Student: Which two chains are we looking at?

Tutor: The target is a helix-turn-helix domain-containing protein from Streptococcus, perhaps only one domain of it; such domains commonly bind DNA. The binder is a nanobody.

Target sequence: MCKHKIIDSIKKFDRKLAIIGDILRSKRLELSLEKRSREFFLEDRISKGLLEESSISIETLKNIENGKTMPTLSTLKVLSVALEVDFHELIDKIYEYI

Starting binder sequence: QVQLVESGGGLVQAGDSLRLSCAASGRTSRIILMGWFRQAPGKERERVASIWWSGGDTDYADSVKGRFTISRDNAKRTLYLQMNTLKPEDTAVYYCAALDSDSKDYWGQGTQVTVSS

The predicted pose of the binder on its target:
Amino acid sequence: MCKHKIIDSIKKFDRKLAIIGDILRSKRLELSLEKRSREFFLEDRISKGLLEESSISIETLKNIENGKTMPTLSTLKVLSVALEVDFHELIDKIYEYI
Amino acid sequence: QVQLVESGGGLVQAGDSLRLSCAASGRTSRIILMGWFRQAPGKERERVASIWWSGGDTDYADSVKGRFTISRDNAKRTLYLQMNTLKPEDTAVYYCAALDSDSKDYWGQGTQVTVSS
């Protein structure tokens, strides 16, 4: 006999977005900067010329990393430079989840 | 293959606290996100709290913010839910869940929490 199905409430949480977010968060943490916070990451990248001021907000980055929103292609390009990863390799990693 | 085993449920009175535990075993190195879900009779299962394994960010349902705290002990491979100021509407079966980097879900068997007024 088939078991009754539990109503799935995970639709508030997109698995594909979670995977994309985790990939990006992991790349940020792999930089091993002095501080692990997103605030420090943005400040550090700007100071090193790897990110233009006001190109991405802390809230945008947080929402992407936590699987709340899909990054746009232009945001991924900006992030690839800030994360010091090859843009095409980044796209290849997330392709399965778009 | 990940196995999740919840414990800590029970019958308590409104205002009491409980701490749920979820022991994870097996191939846990690929887990990226863990959380607690609950299902009350006649209602849809809902997310209660979640925590990212990398970085430690947390998220909570509005109904439990300020009362519940999710945490983890990586050394023990254990997820916790501290539930304070319990209310009768918190009565539900609570499930531990994990998502791995291959988009696979893992679920525990559930533990009953009953809050009497």
């Amino acid at each position: 006999m088939c078991k009754h199905k539990i109503i799935d409430s995970i639709k508030k949480f997109d698995r594909k977005l979670a995977i994309i977010g985790d990939i990006l968060r992991s790349k940020r943490l792999e930089l091993s900067l002095e501080k692990r916070s997103r605030e420090f990451f943005l400040e550090d990248r700007i100071s090193k010329g790897l990110l233009e001021e006001s190109s991405i907000s802390i809230e945008t980055l947080k929402n992407i990393e936590n699987g709340k929103t899909m990054p746009t292609l232009s945001t991924l390009k900006v992030l690839s430079v800030a994360l010091e990863v090859d843009f095409h390799e980044l796209i290849d990693k997330i392709y399965e989840y778009i | 293959q990940v196995q999740l085993v919840e414990s800590g449920g029970g019958l308590v009175q409104a205002g009491d606290s409980l701490r749920l535990s979820c022991a994870a075993s097996g191939r846990t190195s690929r887990i990226i996100l863990m959380g607690w879900f609950r299902q009350a009779p006649g209602k849809e299962r809902e997310r209660v709290a979640s925590i990212w394994w990398s970085g430690g960010d947390t998220d909570y349902a509005d109904s439990v913010k300020g009362r519940f705290t999710i945490s983890r002990d990586n050394a023990k491979r254990t997820l916790y839910l501290q539930m304070n100021t319990l209310k009768p509407e918190d009565t539900a079966v609570y499930y531990c869940a994990a998502l791995d980097s291959d988009s696979k879900d893992y679920w525990g068997q559930g533990t009953q929490v009953t809050v009497s007024s």

Residues are numbered sequentially along each chain, so the binder's numbers follow no antibody scheme. The structures are computed, and so are the outcomes: each change in binding reflects how a structure prediction model scores that variant's interface, not a measurement.

Student: What does the site look like?

Tutor: It is greasy in the middle and charged around it. The target's Phe13, Ala18 and Ile19 offer nonpolar surface. Its Lys12, Arg15, Arg25, Arg38 and Lys68 are positive, Asp22 and Glu65 are negative, and Asn66 is polar. In the starting binder, Ile32 and Leu33 in CDR1 pack on Ile19 and Phe13. In CDR2, Trp52 covers Ala18, Arg25 and Asn66, Asp57 pairs with Arg38, and Asp59 pairs with Lys68. In CDR3, Leu99 packs on Phe13 and Arg15, and Asp105 pairs with Arg15.

Student: If Leu33→Tyr and Ser101→Leu were made, would you call the result a stronger or weaker binder?

Tutor: Weaker, by a large predicted margin. Leu33 packs on the target's Phe13, while Ser101, in CDR3, only grazes Ile19 and Tyr97. With both swaps the model no longer settles on a docked arrangement, so no new contacts can be read. Perhaps the bulkier, more polar Tyr33 suits the spot against Phe13 less well, but the pair can't be separated.

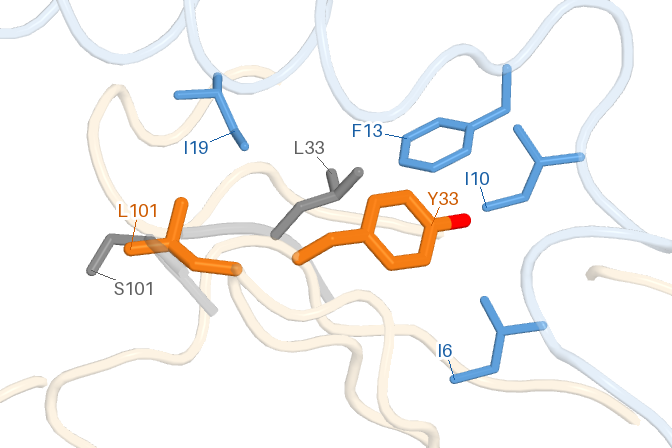
Leu33→Tyr and Ser101→Leu, with the old side chains gray, the new ones orange, and target residues Ile6, Ile10, Phe13 and Ile19 blue. Dashes in these pictures mark polar contacts in a single prediction; the text counts only contacts that most of the models share.

Student: Does the Ser54→Arg, Asp57→Met, Ser101→Tyr variant represent an improvement in binding to the target?

Tutor: No, a large predicted regression. In CDR2, Ser54 lightly touches the target's Asp22, Arg25 and Leu29, and Asp57 pairs with Arg38 and hydrogen-bonds to Asn66. The docking becomes uncertain again. Met57 has no charge to offer Arg38, which may be part of it. The start remains the current lead.

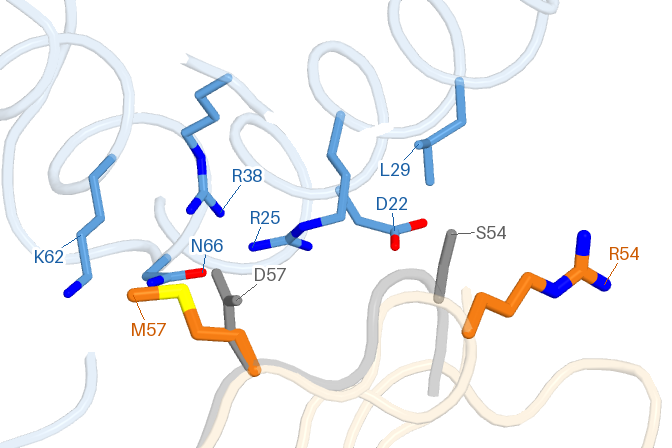
Ser54→Arg and Asp57→Met, laid onto the earlier design's pose, near target residues Asp22, Arg25, Leu29, Arg38, Lys62 and Asn66.

Student: When comparing with the current lead, has the Asp57→Ser, Ser101→Gly version improved binding to the target?

Tutor: No, predicted binding has declined, and far. Ser57 is polar but uncharged, so the attraction to the target's Arg38 should go. Gly101 has no side chain to add near Ile19 and Tyr97. The model finds no dependable pose, so the share of each swap stays unknown.

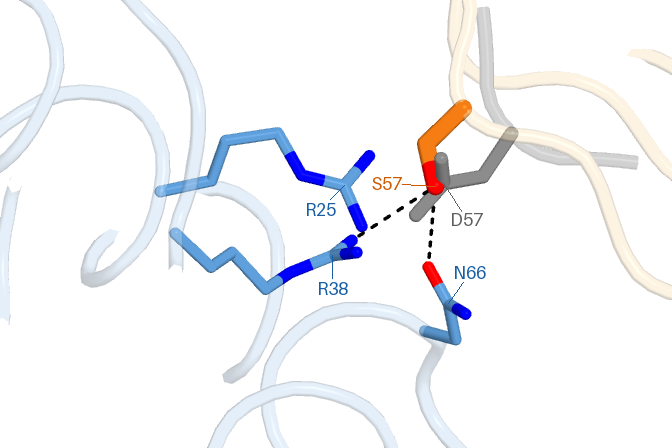
Asp57→Ser beside target residues Arg25, Arg38 and Asn66.

Student: Is Asp57→Ile with Ser103→Gly harmful or helpful?

Tutor: Harmful, apparently, and the predicted drop is large. Ile57 is greasy where Asp57 met a positive arginine and a polar asparagine, a likely mismatch. Ser103, in CDR3, only brushes the target's Arg15 and Ile19 before the change. Once more the docked arrangement is lost, and the current lead stands.

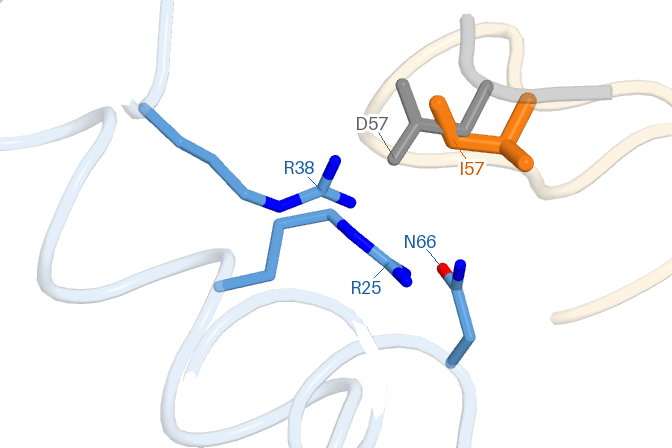
Asp57→Ile beside target residues Arg25, Arg38 and Asn66.

Student: Suppose someone swapped in Asp57→Gln and Asp105→Gln. Would that be an upgrade for binding?

Tutor: No, a steep predicted downgrade. Gln resembles Asp in being polar, but it is neutral. Two salt bridges are at stake, Asp57 with the target's Arg38 and Asp105 with its Arg15. Losing both charges plausibly explains why no trustworthy pose remains.

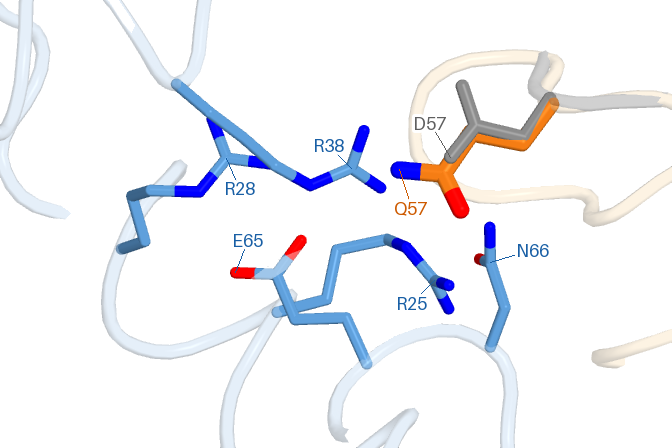
Asp57→Gln, laid onto the earlier design's pose, near target residues Arg25, Arg28, Arg38, Glu65 and Asn66.

Student: If Ser101→Tyr and Ser103→Pro were made, would the mutant be a stronger or weaker binder?

Tutor: Stronger, the model predicts, so both swaps are carried forward. Tyr101 now packs on the target's Ile19, hydrogen-bonds to Asp22, and makes a backbone hydrogen bond to Arg15. Pro103 merely grazes Arg15. Elsewhere, Ser50 reaches Phe13 and Leu99 reaches Ala18, though Asp105 loses its salt bridge with Arg15. A side chain both aromatic and polar seems apt between Ile19 and Asp22, but Pro103's share is unknown.

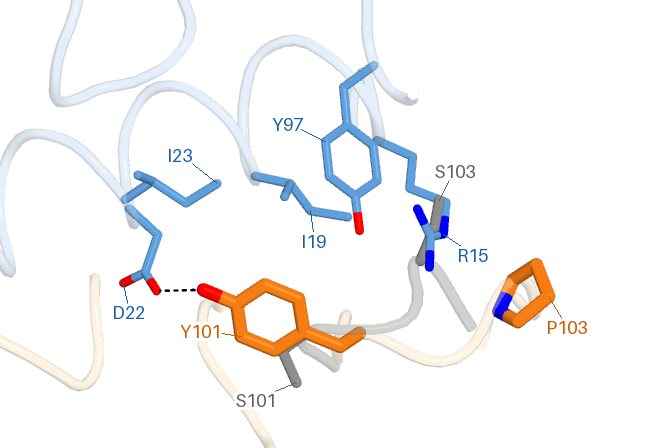
Ser101→Tyr and Ser103→Pro near target residues Arg15, Ile19, Asp22, Ile23 and Tyr97.

Student: Does the Trp52→Tyr, Asp59→Phe, Tyr101→Phe variant represent an improvement over that lead?

Tutor: No, a large predicted regression. Trp52 covers the target's Ala18, Arg25 and Asn66, Asp59 pairs with Lys68, and Tyr101 bonds to Asp22. Phe59 can't pair with a lysine, and Phe101 keeps the ring but lacks the hydroxyl. Those losses may add up; the pose is no longer dependable, so none can be singled out.

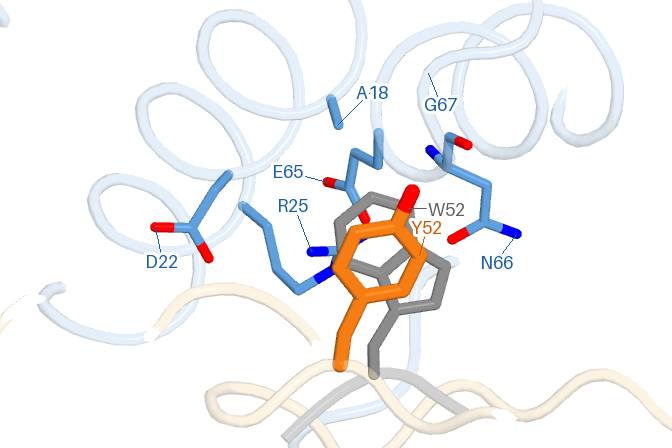
Trp52→Tyr near target residues Ala18, Asp22, Arg25, Glu65, Asn66 and Gly67.

Student: Compared with the current lead, has Tyr101→Leu with Pro103→Ser improved binding?

Tutor: No, predicted binding has declined, this time with the docking still readable. Leu101 only skims the target's Ile19, Asp22 and Tyr97. Ser103 gains packing and a backbone hydrogen bond on Arg15, and Asp105 regains its salt bridge there. Those gains evidently don't compensate, perhaps because Leu can't hydrogen-bond to Asp22 as Tyr does.

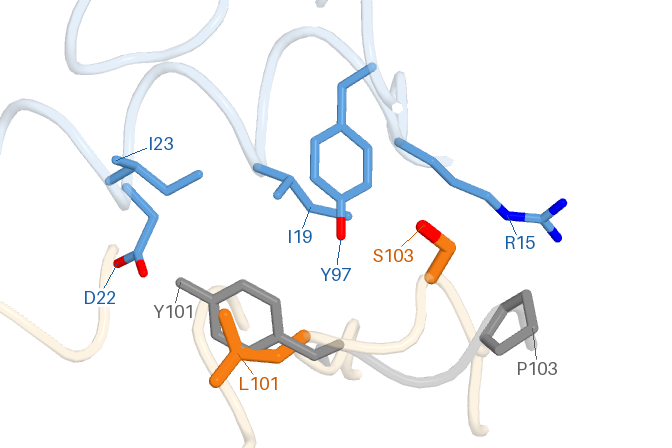
Tyr101→Leu and Pro103→Ser near target residues Arg15, Ile19, Asp22, Ile23 and Tyr97.

Student: Is Ile32→Val with Asp102→Ser harmful or helpful?

Tutor: Helpful, apparently: the mutant is predicted to bind better and becomes the current lead. Val32 still packs on the target's Asp22 but no longer on Ile19. Ser102 keeps the backbone hydrogen bond to Arg15 that Asp102 made. Nearby, the binder's Arg30 gains a salt bridge with Asp22, and Ala97 packs on Phe13. Asp57 loses a pairing with Arg25 but no longer crowds the like-charged Glu65. Which swap matters more is unclear.

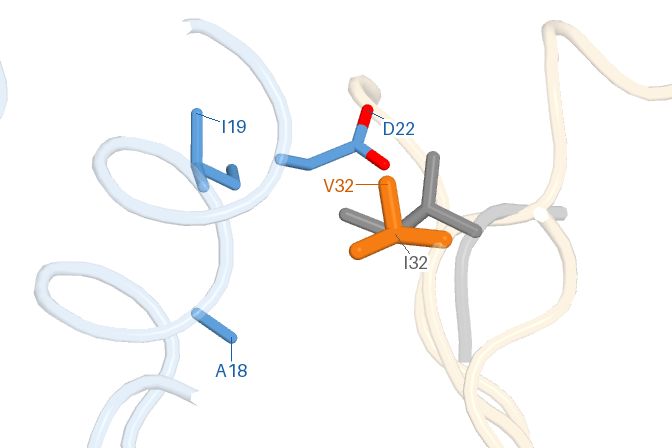
Ile32→Val near target residues Ala18, Ile19 and Asp22.

Student: Suppose someone swapped in Trp53→Met, Leu99→Val and Asp100→Ala. Would that be an upgrade?

Tutor: Yes, a predicted upgrade, and all three are kept. Val99 packs on the target's Phe13, Arg15 and Ile19 as Leu99 did, and adds Ala18. Ala100 gives up a backbone hydrogen bond to Arg15, and Arg30 loses its salt bridge with Asp22. In return, Asp105 pairs with Lys12. The smaller Val may simply fit better among these residues. Position 53, in CDR2, has no steady target contact before or after, so the contacts say nothing about Met53.

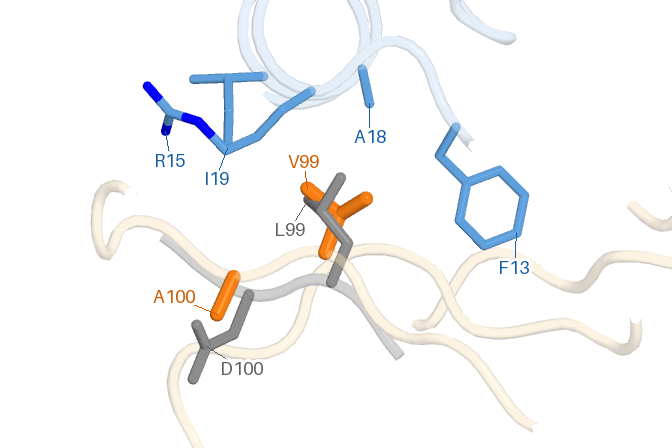
Leu99→Val and Asp100→Ala near target residues Phe13, Arg15, Ala18 and Ile19.

Student: If Tyr101→Lys and Ser102→Asp were made, would the result be stronger or weaker?

Tutor: Weaker, by prediction. Lys101 makes a backbone hydrogen bond to the target's Arg15, but the packing on Ile19 and the bond to Asp22 are gone. Asp102 keeps its own backbone bond to Arg15. Lys could in principle attract Asp22, yet no such contact appears; the missing aromatic ring may matter more. The current lead is unchanged.

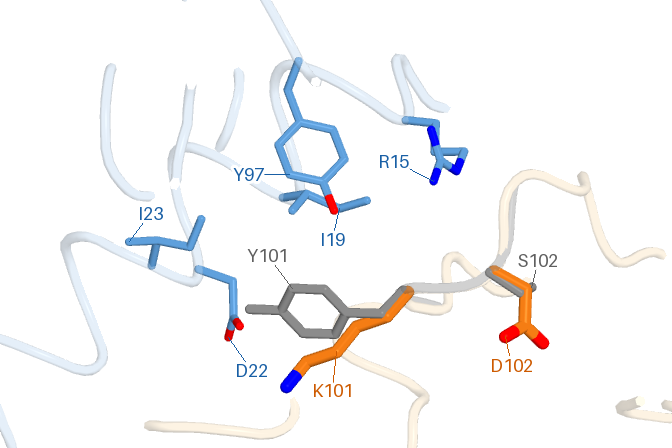
Tyr101→Lys and Ser102→Asp near target residues Arg15, Ile19, Asp22, Ile23 and Tyr97.

Student: Does the Val99→Leu, Ala100→Asp, Pro103→Ala variant represent an improvement?

Tutor: No, a predicted regression. Leu99 now packs only on the target's Arg15, and the whole pose shifts. Leu33 lets go of Phe13, and the framework's Phe37 leaves Lys11 and Lys12. Trp52 and Ser54 pick up Asp22, without making up the difference. The lost nonpolar packing is a likely reason, but three swaps share the blame.

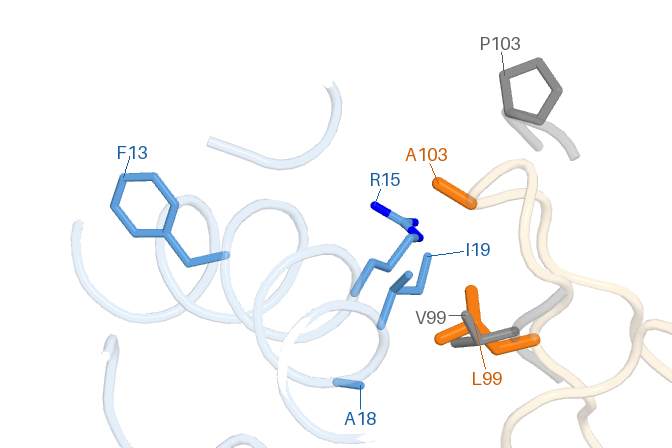
Val99→Leu and Pro103→Ala near target residues Phe13, Arg15, Ala18 and Ile19.

Student: Against the current lead, has the Leu33→Thr, Ser54→Phe, Tyr101→Ala version improved binding?

Tutor: No, it has declined heavily in the prediction. Leu33's packing on the target's Phe13 and Tyr101's hold on Ile19 and Asp22 are both put at risk, and the model can't place the mutant confidently. Ala101 is too small to replace a tyrosine's ring or its hydrogen bond, which may contribute.

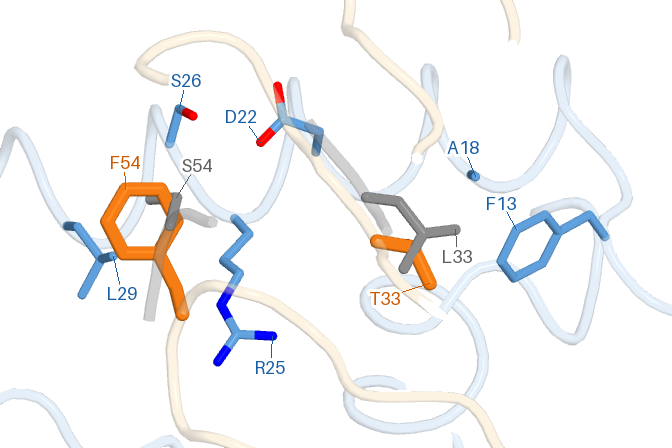
Leu33→Thr and Ser54→Phe near target residues Phe13, Ala18, Asp22, Arg25, Ser26 and Leu29.

Student: Is Ser50→His with Ala97→Ser harmful or helpful?

Tutor: Harmful, apparently; the mutant is predicted to be weaker. His50, in CDR2, still packs on the target's Phe13, while Ser97, in CDR3, barely reaches it. Several hydrogen bonds appear, to Asp22 and Arg15, so the contacts don't really account for the loss. A more polar residue beside Phe13 is one possible cause.

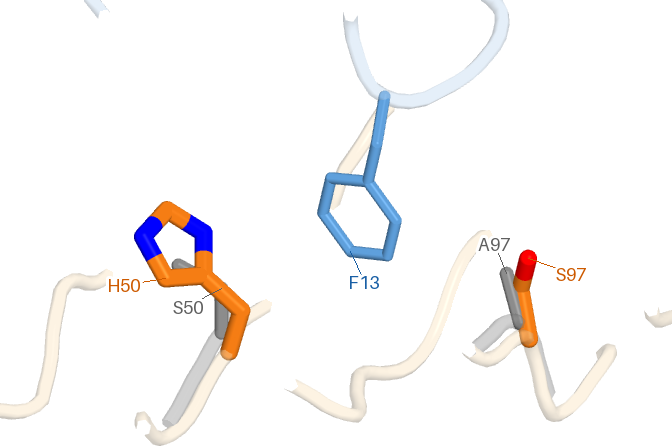
Ser50→His and Ala97→Ser near target residue Phe13.

Student: Suppose someone swapped in Asp59→Arg, Ala97→Leu and Tyr101→Ile. An upgrade?

Tutor: No, a severe predicted downgrade. Arg59 would set a positive charge against the target's Lys68, where Asp59 had paired with it. That repulsion is a fair suspect. Ile101 also lacks the polar group that Tyr101 offers Asp22. No reliable pose survives, so the three can't be ranked.

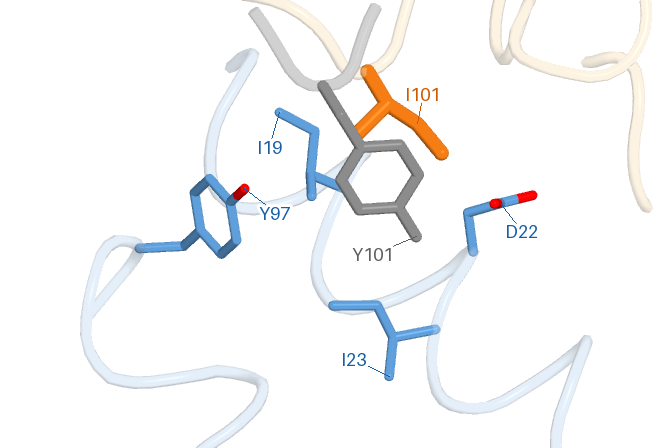
Tyr101→Ile near target residues Ile19, Asp22, Ile23 and Tyr97.

Student: If Leu33→Thr and Ser102→Tyr were made, stronger or weaker?

Tutor: Weaker, on the model's reading. Yet Thr33 still packs on the target's Phe13, and Tyr102 keeps the backbone hydrogen bond to Arg15. The visible loss is Trp52's hydrogen bond to Asn66. Thr is less greasy than Leu, which may weaken its grip on Phe13, but the contacts explain little here.

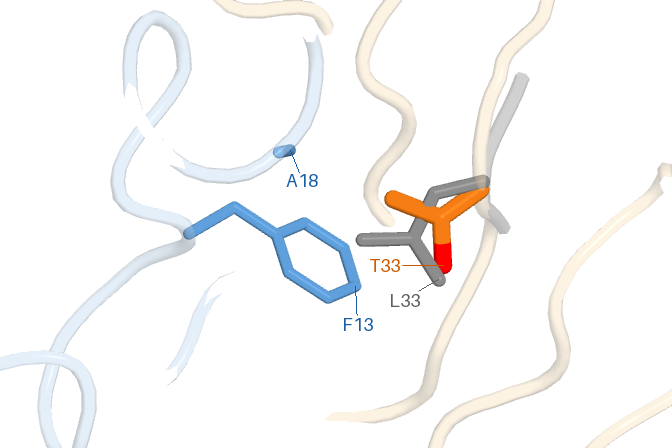
Leu33→Thr near target residues Phe13 and Ala18.

Student: Does the Trp52→Tyr, Asp57→His variant represent an improvement in binding?

Tutor: No, a predicted regression. Tyr52 stays on the target's Asn66 but gives up Ala18 and Arg25. His57 also keeps Asn66, but not the salt bridges that Asp57 makes with Arg25 and Arg38. Asp105 loses Lys12 too. Less aromatic surface and a missing negative charge both fit the result.

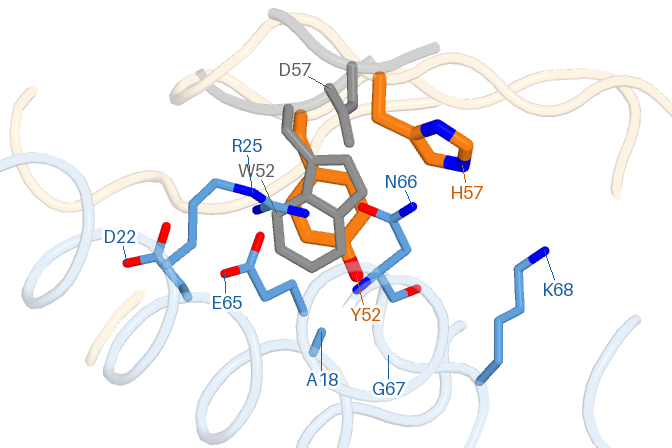
Trp52→Tyr and Asp57→His near target residues Ala18, Asp22, Arg25, Glu65, Asn66, Gly67 and Lys68.

Student: Compared with the current lead, has Val32→Ile with Ala100→Leu and Ser102→Thr improved binding?

Tutor: No, it is predicted to be on a par, so the current lead stays. Ile32 regains the target's Ile19 while Val99 loses it. Leu100 still only skims Arg15 and Ile19, and Thr102 keeps the backbone hydrogen bond to Arg15. These are modest changes between similar side chains, and they seem to balance.

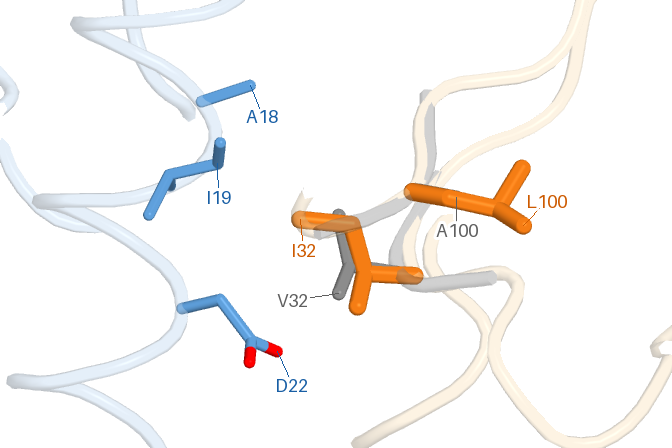
Val32→Ile and Ala100→Leu near target residues Ala18, Ile19 and Asp22.

Student: Is Tyr101→Pro with Asp105→Tyr harmful or helpful?

Tutor: Harmful, apparently, with a large predicted loss. Tyr105 packs on the target's Lys12, Phe13 and Arg15 and hydrogen-bonds to the backbone of Phe13 and Arg15. But Asp105's salt bridge with Lys12 is gone, as are Tyr101's bond to Asp22 and Ser102's backbone bond to Arg15. More contacts needn't mean a better interface; the lost charge pairing may count here.

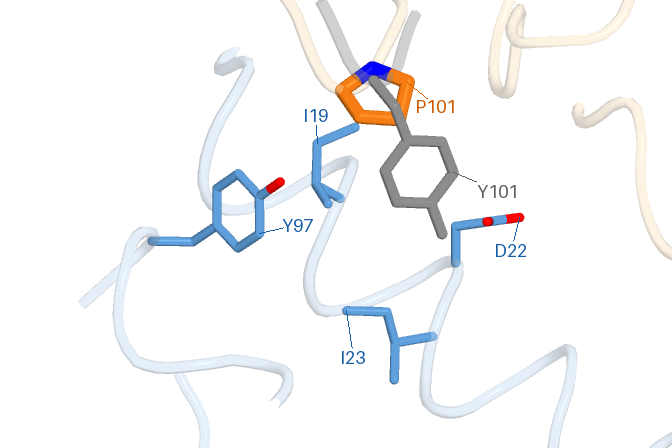
Tyr101→Pro near target residues Ile19, Asp22, Ile23 and Tyr97.

Student: So which design ends up best?

Tutor: The lead that already carried Ile32→Val, Trp53→Met, Leu99→Val, Asp100→Ala, Ser101→Tyr, Asp102→Ser and Ser103→Pro. It is predicted to be far better than the start, with a confidently modelled interface. Whether it truly binds is unknown.

Final binder sequence: QVQLVESGGGLVQAGDSLRLSCAASGRTSRIVLMGWFRQAPGKERERVASIWMSGGDTDYADSVKGRFTISRDNAKRTLYLQMNTLKPEDTAVYYCAAVAYSPKDYWGQGTQVTVSS

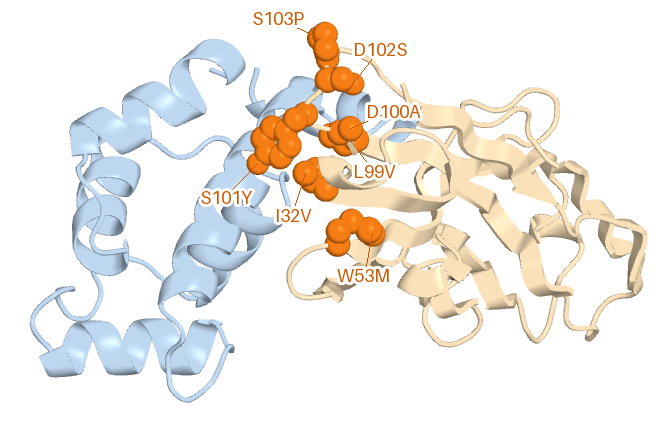
The whole final complex, with the target pale blue, the binder pale orange, and the side chains that differ from the start as orange spheres.

Student: What does this target want from a binder?

Tutor: The predictions favor negative charges facing its positive rim. Asp57 serves Arg25 and Arg38, Asp59 serves Lys68, and Asp105 serves Lys12. Every replacement tried at these positions came in a weaker mutant, whether neutral, greasy or, at 59, positive.

For the greasy centre, they favor Leu33 and Val99 around Phe13, with small residues, Ser50 and Ala97, beside them. Position 32 accepts Val or Ile about equally. Trp52 is worth keeping for its broad cover of Ala18, Arg25 and Asn66, since both mutants with Tyr there fell.

Position 101 wants Tyr, which is aromatic for Ile19 and polar for Asp22. Phe, Leu, Ile, Ala, Lys and Pro all came in weaker mutants, though always with companions. Tyr101 isn't enough alone: it also sat in a failed mutant that had lost Asp57.

Student: And the less certain positions?

Tutor: Pro103 is favored over Gly, Ser and Ala, but its slight contact doesn't say why. Ser or Thr suits 102, while Asp and Tyr there came with losses despite keeping the same backbone bond. At 54, Arg and Phe appeared only in failed mutants, so Ser is the safer choice. Most swaps were tested in company, so treat these as leanings. What to avoid is clearer: removing the aspartates, putting positive charge near Lys68, or trading Tyr101 for a residue that offers only grease or only charge.